The site on this target, a DUF6869 domain-containing protein from Gammaproteobacteria, poses a mixed chemical problem: a binder must cover greasy side chains while accommodating charged groups and exposed backbone.

Target: MNALPELVSAYLIHYRSKDDALAWAYEAVDCAMHDLEHGVSLCLALIEAATNDAEIAYVASGPLEDLLTRVGCAAAEALEAPARRSSKVRLALSCVWLSPKASAYKKWYSLTQQYAYKNQGVGF

Starting nanobody: EVQLVESGGGLVQPGGSLRLSCAASGVTTSRYLMGWFRQAPGKGREFVATHMTVGDFERTNYADSVKGRFTISRDNAGNSVYLQMNSLRAEDTAVYYCLFRILSSDPLVEDYQYWGQGTQVTVSS

This is the structural model for those sequences.
Amino acid sequence: MNALPELVSAYLIHYRSKDDALAWAYEAVDCAMHDLEHGVSLCLALIEAATNDAEIAYVASGPLEDLLTRVGCAAAEALEAPARRSSKVRLALSCVWLSPKASAYKKWYSLTQQYAYKNQGVGF
Amino acid sequence: EVQLVESGGGLVQPGGSLRLSCAASGVTTSRYLMGWFRQAPGKGREFVATHMTVGDFERTNYADSVKGRFTISRDNAGNSVYLQMNSLRAEDTAVYYCLFRILSSDPLVEDYQYWGQGTQVTVSS
Repeated sequence: MNALPELVSAYLIHYRSKDDALAWAYEAVDCAMHDLEHGVSLCLALIEAATNDAEIAYVASGPLEDLLTRVGCAAAEALEAPARRSSKVRLALSCVWLSPKASAYKKWYSLTQQYAYKNQGVGF
Repeated sequence: EVQLVESGGGLVQPGGSLRLSCAASGVTTSRYLMGWFRQAPGKGREFVATHMTVGDFERTNYADSVKGRFTISRDNAGNSVYLQMNSLRAEDTAVYYCLFRILSSDPLVEDYQYWGQGTQVTVSS
């Protein structure tokens, strides 16, 4: 059985049910958010597996935000093409909060402001 | 169009408290972020606090400078957000602006964000 689909499923079930037996999925996802390729792949898989907007926001506020914070600008760059192709990825990016001091901030801001428009110069 | 009405600003002594309110009207989405930014004289507008709503999911964020002193909350019945500001300091003096941001999956929608008129908060002996 492919470990990626099992991890993705367990992570989202843990959110829905708060089942402590599935806390391993939370930890496994957190660990992956230090690696560009594994982290990007896992975030995209989580976003695509999400069944509603609240789950997308949950993934965005946790692992996606962690990836952008820890890996930085390279992660934001890797998300550009997925953002052009997927409305779920665009929603997820819009739900992220980054400090203006984060290395990913300018690229992330550029991605969200292209779509959210340029009438502010503040950190969202 | 979303319209925002802010209130609750004023003059207060250091250590005092204020409660800001922002009422949003014209809201047609269940996916949005509301929050507060502030601008001190001669400075850019800076983040204070946000409350994000996406369906049943909710999340708050605070600037480090206000954590533990400010609390953002929202009323159940409407699209209003509040900022309870405790232990106020001179550096909290600013015009506080309410933000409403639509969290859209459509990358071509312009003007996702709406700002209030601002309410002055002055912390002075």

All structures and binding outcomes here are computed, not measured. Numbering runs sequentially along each chain rather than following an antibody scheme. Each candidate makes one edit to the working design, the best binder so far. Edited residues are the binder's; the residues they touch are the target's.

Val109 in CDR3 grazes the target's Tyr115. Following V109H, how does binding compare with the working design?

Result: It is predicted to be worse. Histidine only brushes Tyr117 and Lys118, and the binder shifts, losing packing on Val122, Tyr15 and Ser94, which may explain the cost.

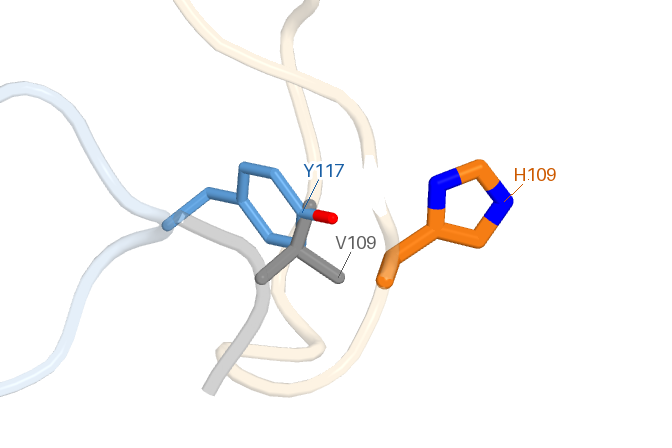
V109H near target Tyr117, with the old binder overlaid on the new pose; close-ups show the old side chain gray, the new orange and target residues blue. In every panel, a dashed line is a polar contact in that particular model; the description keeps to bonds found in a majority of the models.

Arg101 in CDR3 packs against Phe124. Does R101T bind more tightly or more loosely?

Result: Far more loosely, by prediction, with no reliable pose. Threonine is probably too short to replace arginine's reach.

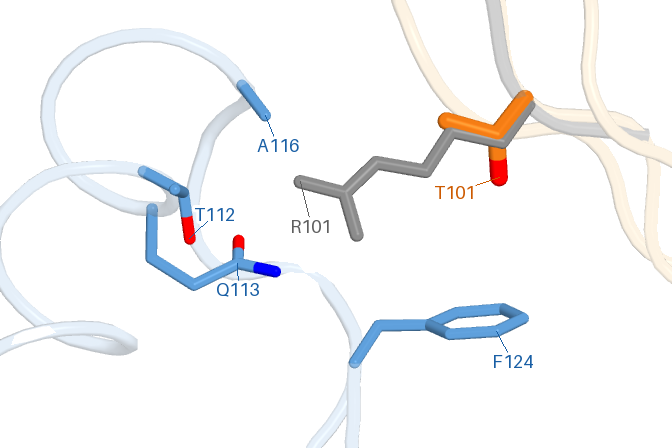
R101T overlaid on the earlier pose, with target Ala116 and Phe124.

Tyr112 in CDR3 rests on Tyr115. With Y112I, does the binder become less sticky?

Result: No, it is predicted to be stickier, and Y112I enters the working design. Isoleucine merely grazes the target's Gln113, so the contacts do not explain the gain.

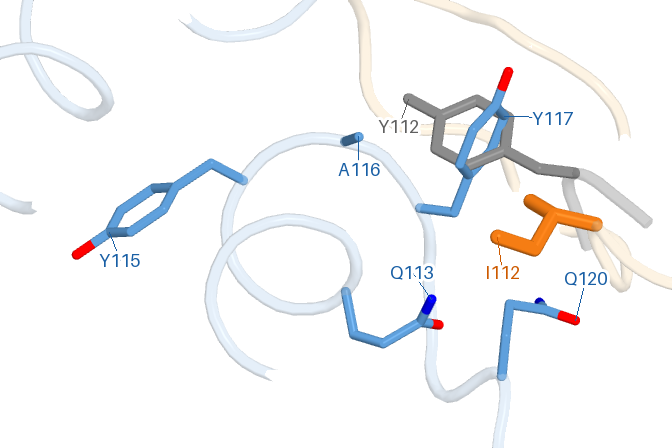
Y112I with target Gln113 and Tyr115.

Asp111 in CDR3 lightly touches Asn119. Does D111Q help or harm binding?

Result: It helps in the model and is kept, giving Y112I/D111Q. Gln111 packs on Ala116 and Tyr117 and forms a backbone-to-backbone hydrogen bond with Lys118. The pose shifts, and the binder's Asp56 gains a hydrogen bond to Tyr15. A longer, neutral side chain may let CDR3 settle against the target's strand.

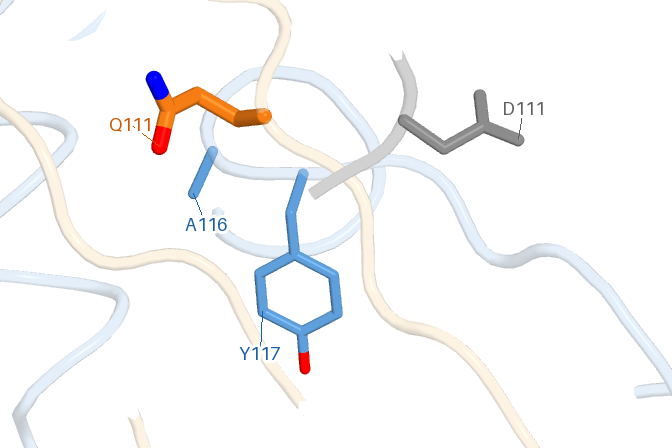
D111Q with target Ala116 and Tyr117, the old binder overlaid on the new pose.

Asp56 in CDR2 now hydrogen-bonds to Tyr15. Would you regret ordering D56T?

Result: Probably; predicted binding gets much worse. Threonine only skims Tyr15 and Ala54, and packing on Phe124 is lost elsewhere. Aspartate may support the loop's placement.

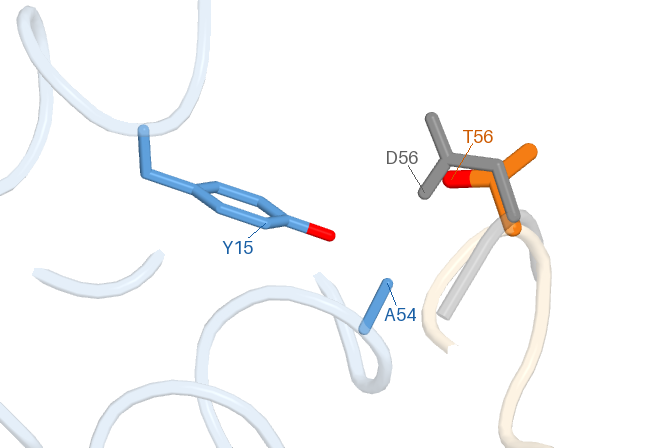
D56T with target Tyr15 and Ala54.

Arg59 in CDR2 packs on and hydrogen-bonds to Ser61, and forms a salt bridge with Glu65. How does R59Q compare with the working design?

Result: It is expected to bind far worse. Glutamine keeps the hydrogen bond but loses the packing and salt bridge, and the pose moves. Polarity alone seems insufficient.

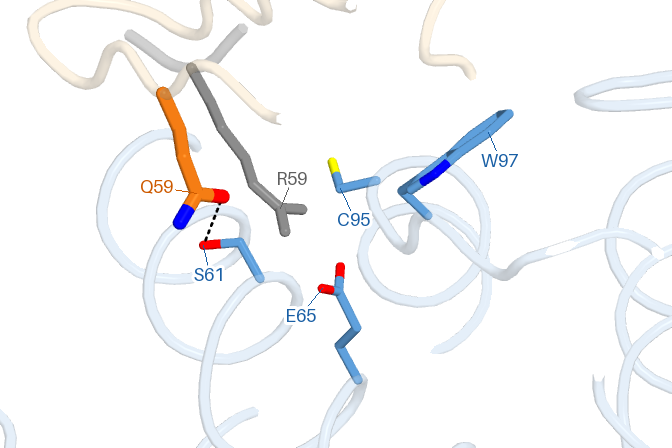
R59Q with target Ser61 and Glu65.

Does R59I, at that same contact with Ser61 and Glu65, tighten or loosen binding?

Result: It loosens predicted binding greatly, leaving no dependable pose. A hydrocarbon side chain can satisfy neither the hydroxyl nor the carboxylate, the likely problem.

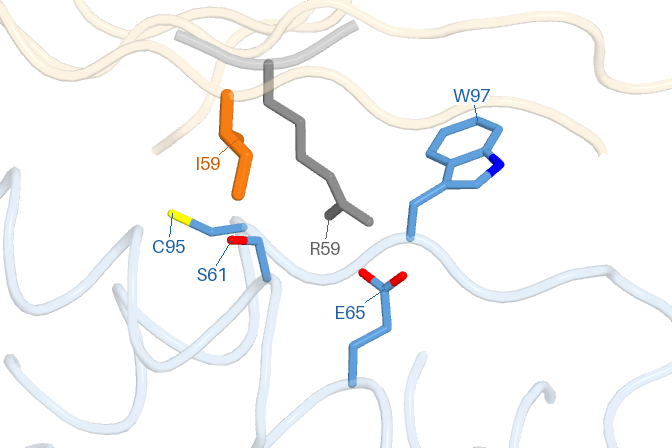
R59I with target Ser61 and Glu65.

Ser104 in CDR3 sits at the fringe of Asp53 and Leu91. Does S104I make the binder less sticky?

Result: Yes, much less in the model. Isoleucine packs on Ala116 in a shifted pose, while CDR2 loses contacts with Ala54 and Tyr15. The original spot may have room only for a small residue.

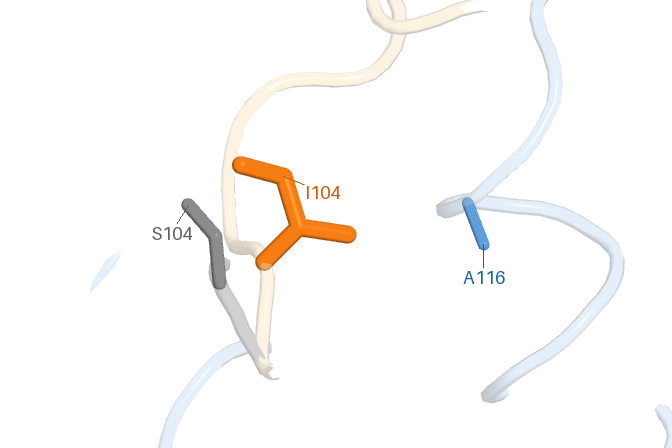
S104I with target Ala116, the old binder overlaid on the new pose.

Returning to Arg59 and its partners Ser61 and Glu65, does R59S help or harm?

Result: It harms predicted binding severely. Serine scarcely reaches Ser61, and the shifted binder loses CDR3 contacts with Tyr117 and Leu91. All three replacements drop the salt bridge, suggesting that arginine's charge and length matter.

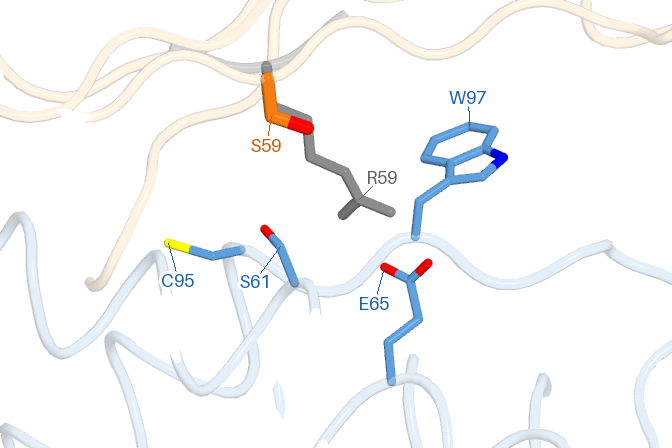
R59S with target Ser61 and Glu65.

Leu103 in CDR3 nestles against Leu91, Ser94 and Cys95. Is L103Y an order you would regret?

Result: Probably; computed binding falls sharply, and no convincing pose emerges. A rigid phenol ring may be too large for this patch of helix.

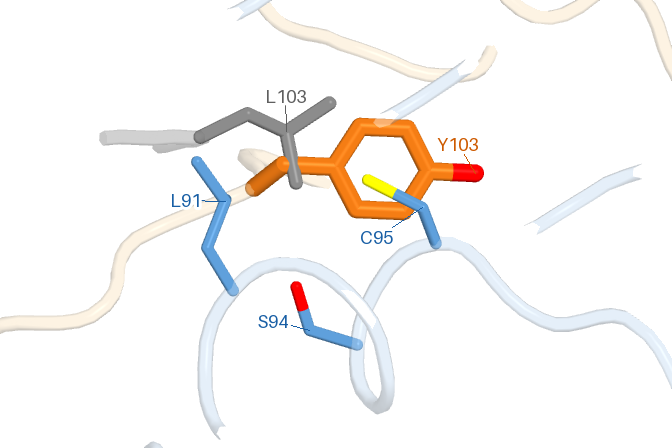
L103Y with target Leu91, Ser94 and Cys95.

Following D56G, which replaces the aspartate bonded to Tyr15, how does the binder compare?

Result: It is predicted to bind far worse, without a trustworthy pose. As with threonine, the carboxylate is gone, and glycine may also make CDR2 floppier.

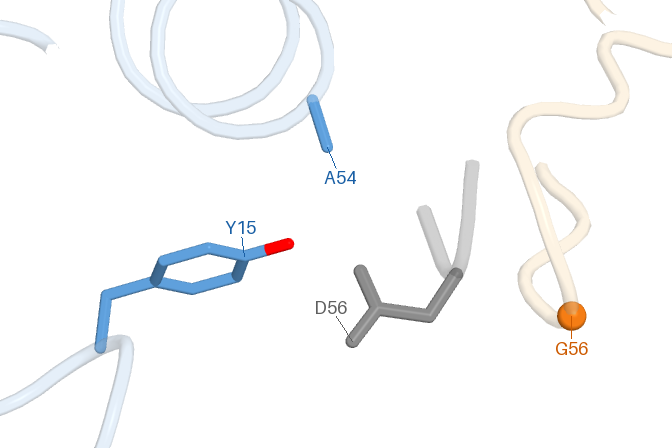
D56G overlaid on the earlier pose, with target Tyr15 and Ala54.

The binder's Gln113 in CDR3 packs on Tyr117, hydrogen-bonds to Asn119 and pairs its backbone with Lys118 and Gln120. Does Q113F bind more tightly or more loosely?

Result: More loosely, the model suggests. The pose changes, and phenylalanine lies on the target's own Gln113 instead. New packing on Trp97 elsewhere apparently cannot repay the lost strand pairing.

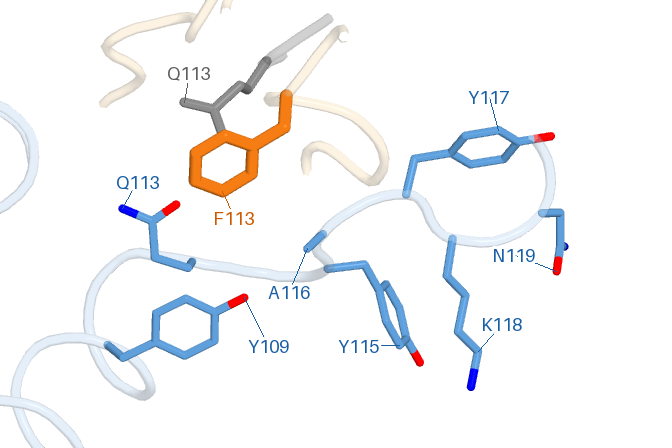
Q113F with target Gln113, Tyr117, Lys118 and Asn119.

Tyr114 in CDR3 leans on Gln120. With Y114W, does stickiness fall?

Result: Yes, steeply by prediction. Tryptophan finds no lasting contact, and the displaced binder loses packing on Phe124 and Ala54. The larger ring may not fit beside the strand.

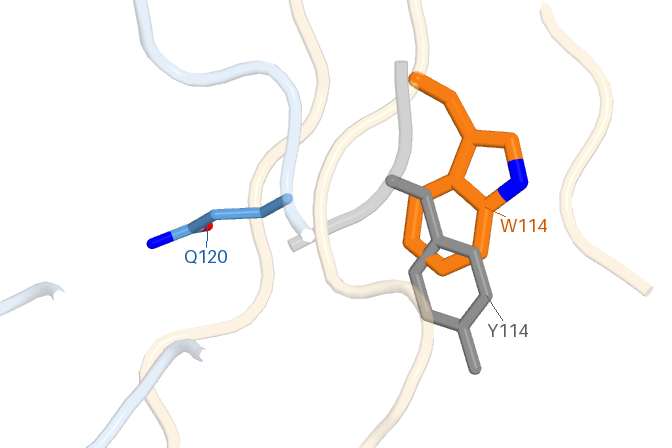
Y114W with target Gln120.

Ser105 in CDR3 hydrogen-bonds to Asp53, bonds through its backbone to Asp53 and Ser87, and packs on Lys88 and Leu91. Does S105L help or harm?

Result: It does great harm in the model. Leucine only brushes Arg90 and Leu91 as the pose shifts. Added bulk and a missing hydroxyl probably break up this compact polar network.

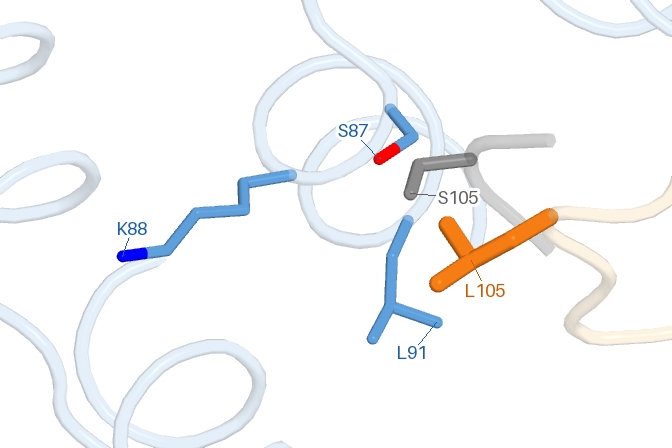
S105L with target Ser87, Lys88 and Leu91, the old binder overlaid on the new pose.

Gln111 lies against Ala116 and Tyr117, its backbone bonded to Lys118. Would ordering Q111Y be cause for regret?

Result: Probably; expected binding is much weaker. Tyrosine just grazes Ala116 and Lys118, and the binder's Arg101 loses Tyr117 in the altered pose. The ring may prevent close approach to the strand.

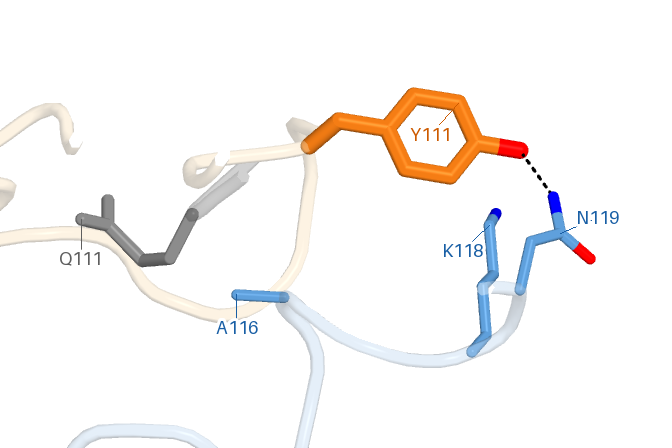
Q111Y with target Ala116, Lys118 and Asn119, the old binder overlaid on the new pose.

Arg31 in CDR1 forms a salt bridge with Asp53. How does R31K compare with the working design?

Result: It is predicted to bind worse. Lysine keeps the bridge and packs on Asp53, yet the pose shifts and contacts with Ala54, Tyr15 and Tyr117 are lost. Preserving this charge pair apparently does not preserve the fit.

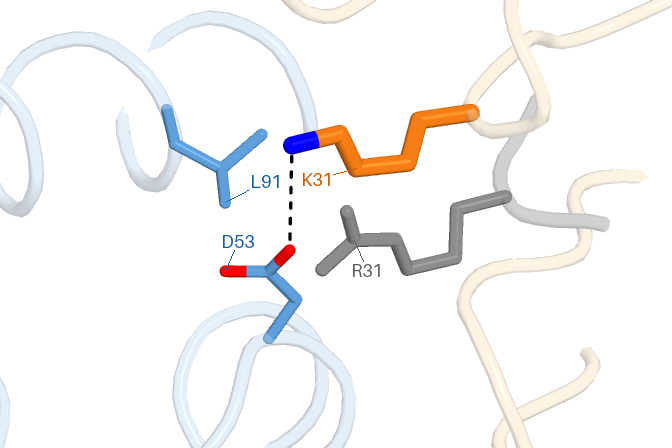
R31K with target Asp53 and Leu91.

Does Q111S, replacing the glutamine beside Ala116, Tyr117 and Lys118, tighten or loosen binding?

Result: Modelled binding becomes far looser. Serine makes no persistent contact, and the binder moves. Since aspartate, tyrosine and serine all trail glutamine, its length and flexibility probably suit this spot.

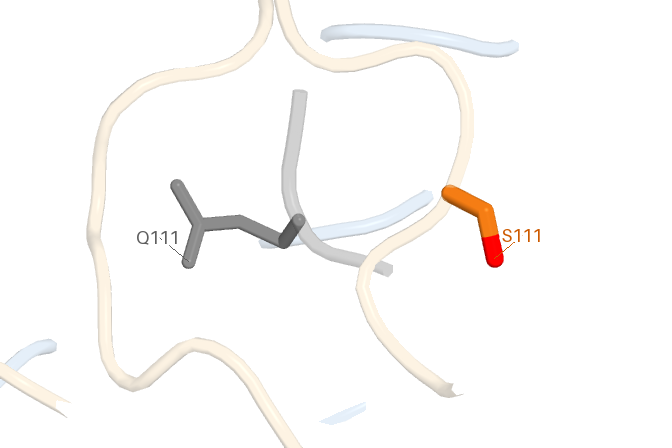
Q111S, with the old binder overlaid on the new pose and no target residue close enough to draw.

With R31S in place of the arginine paired with Asp53, does the binder become less sticky?

Result: No, it is predicted to be far stickier, and the edit is kept. Ser31 makes no stable contact, so the contacts do not account for the gain. Perhaps a long cation crowds Asp53, which the binder's Val54 and Ser105 also touch. Asp56 loses its bond to Tyr15 too, so that bond alone may not explain aspartate's value.

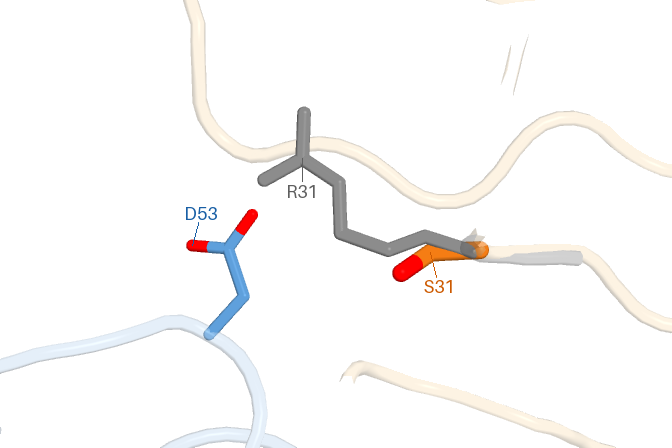
R31S with target Asp53.

The best design overall, R31S/D111Q/Y112I, is predicted to bind far better than the start, with a confidently modelled interface.

Final nanobody: EVQLVESGGGLVQPGGSLRLSCAASGVTTSSYLMGWFRQAPGKGREFVATHMTVGDFERTNYADSVKGRFTISRDNAGNSVYLQMNSLRAEDTAVYYCLFRILSSDPLVEQIQYWGQGTQVTVSS

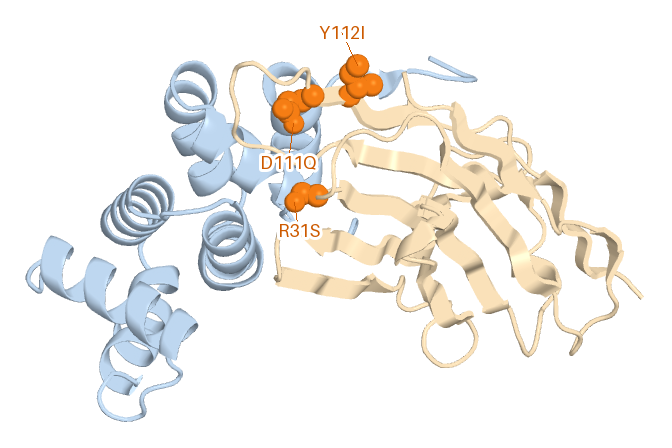
The final complex, with the target pale blue, the binder pale orange and side chains that differ from the start as orange spheres.

The predictions favor a binder that grips the target's helices while pairing with its strand. In CDR2, they favor long, positive Arg59 against Ser61 and Glu65, and aspartate at 56. In CDR3, they favor long Arg101 reaching Ser94 and Tyr117, aliphatic Leu103 on Leu91 and Cys95, and small serines at 104 and 105 near Asp53. Along the strand, the binder's Gln111, Gln113 and Trp115 supply backbone hydrogen bonds to Lys118 and Gln120, with Tyr114 packed alongside. The binder's Phe47, Val54 and Phe57 add hydrophobic cover over Trp97, Ala57 and Tyr58, though no candidate tests them.

Serine is preferred over a long cation at 31, and isoleucine over tyrosine at 112. The predictions argue against extra bulk at 103, 104, 105, 109 and 114, aromatic rings at 111 and 113, and shorter side chains at 59, 101 and 111. They also favor judging each salt bridge separately: the one to Glu65 appears important, while the one to Asp53 appears dispensable.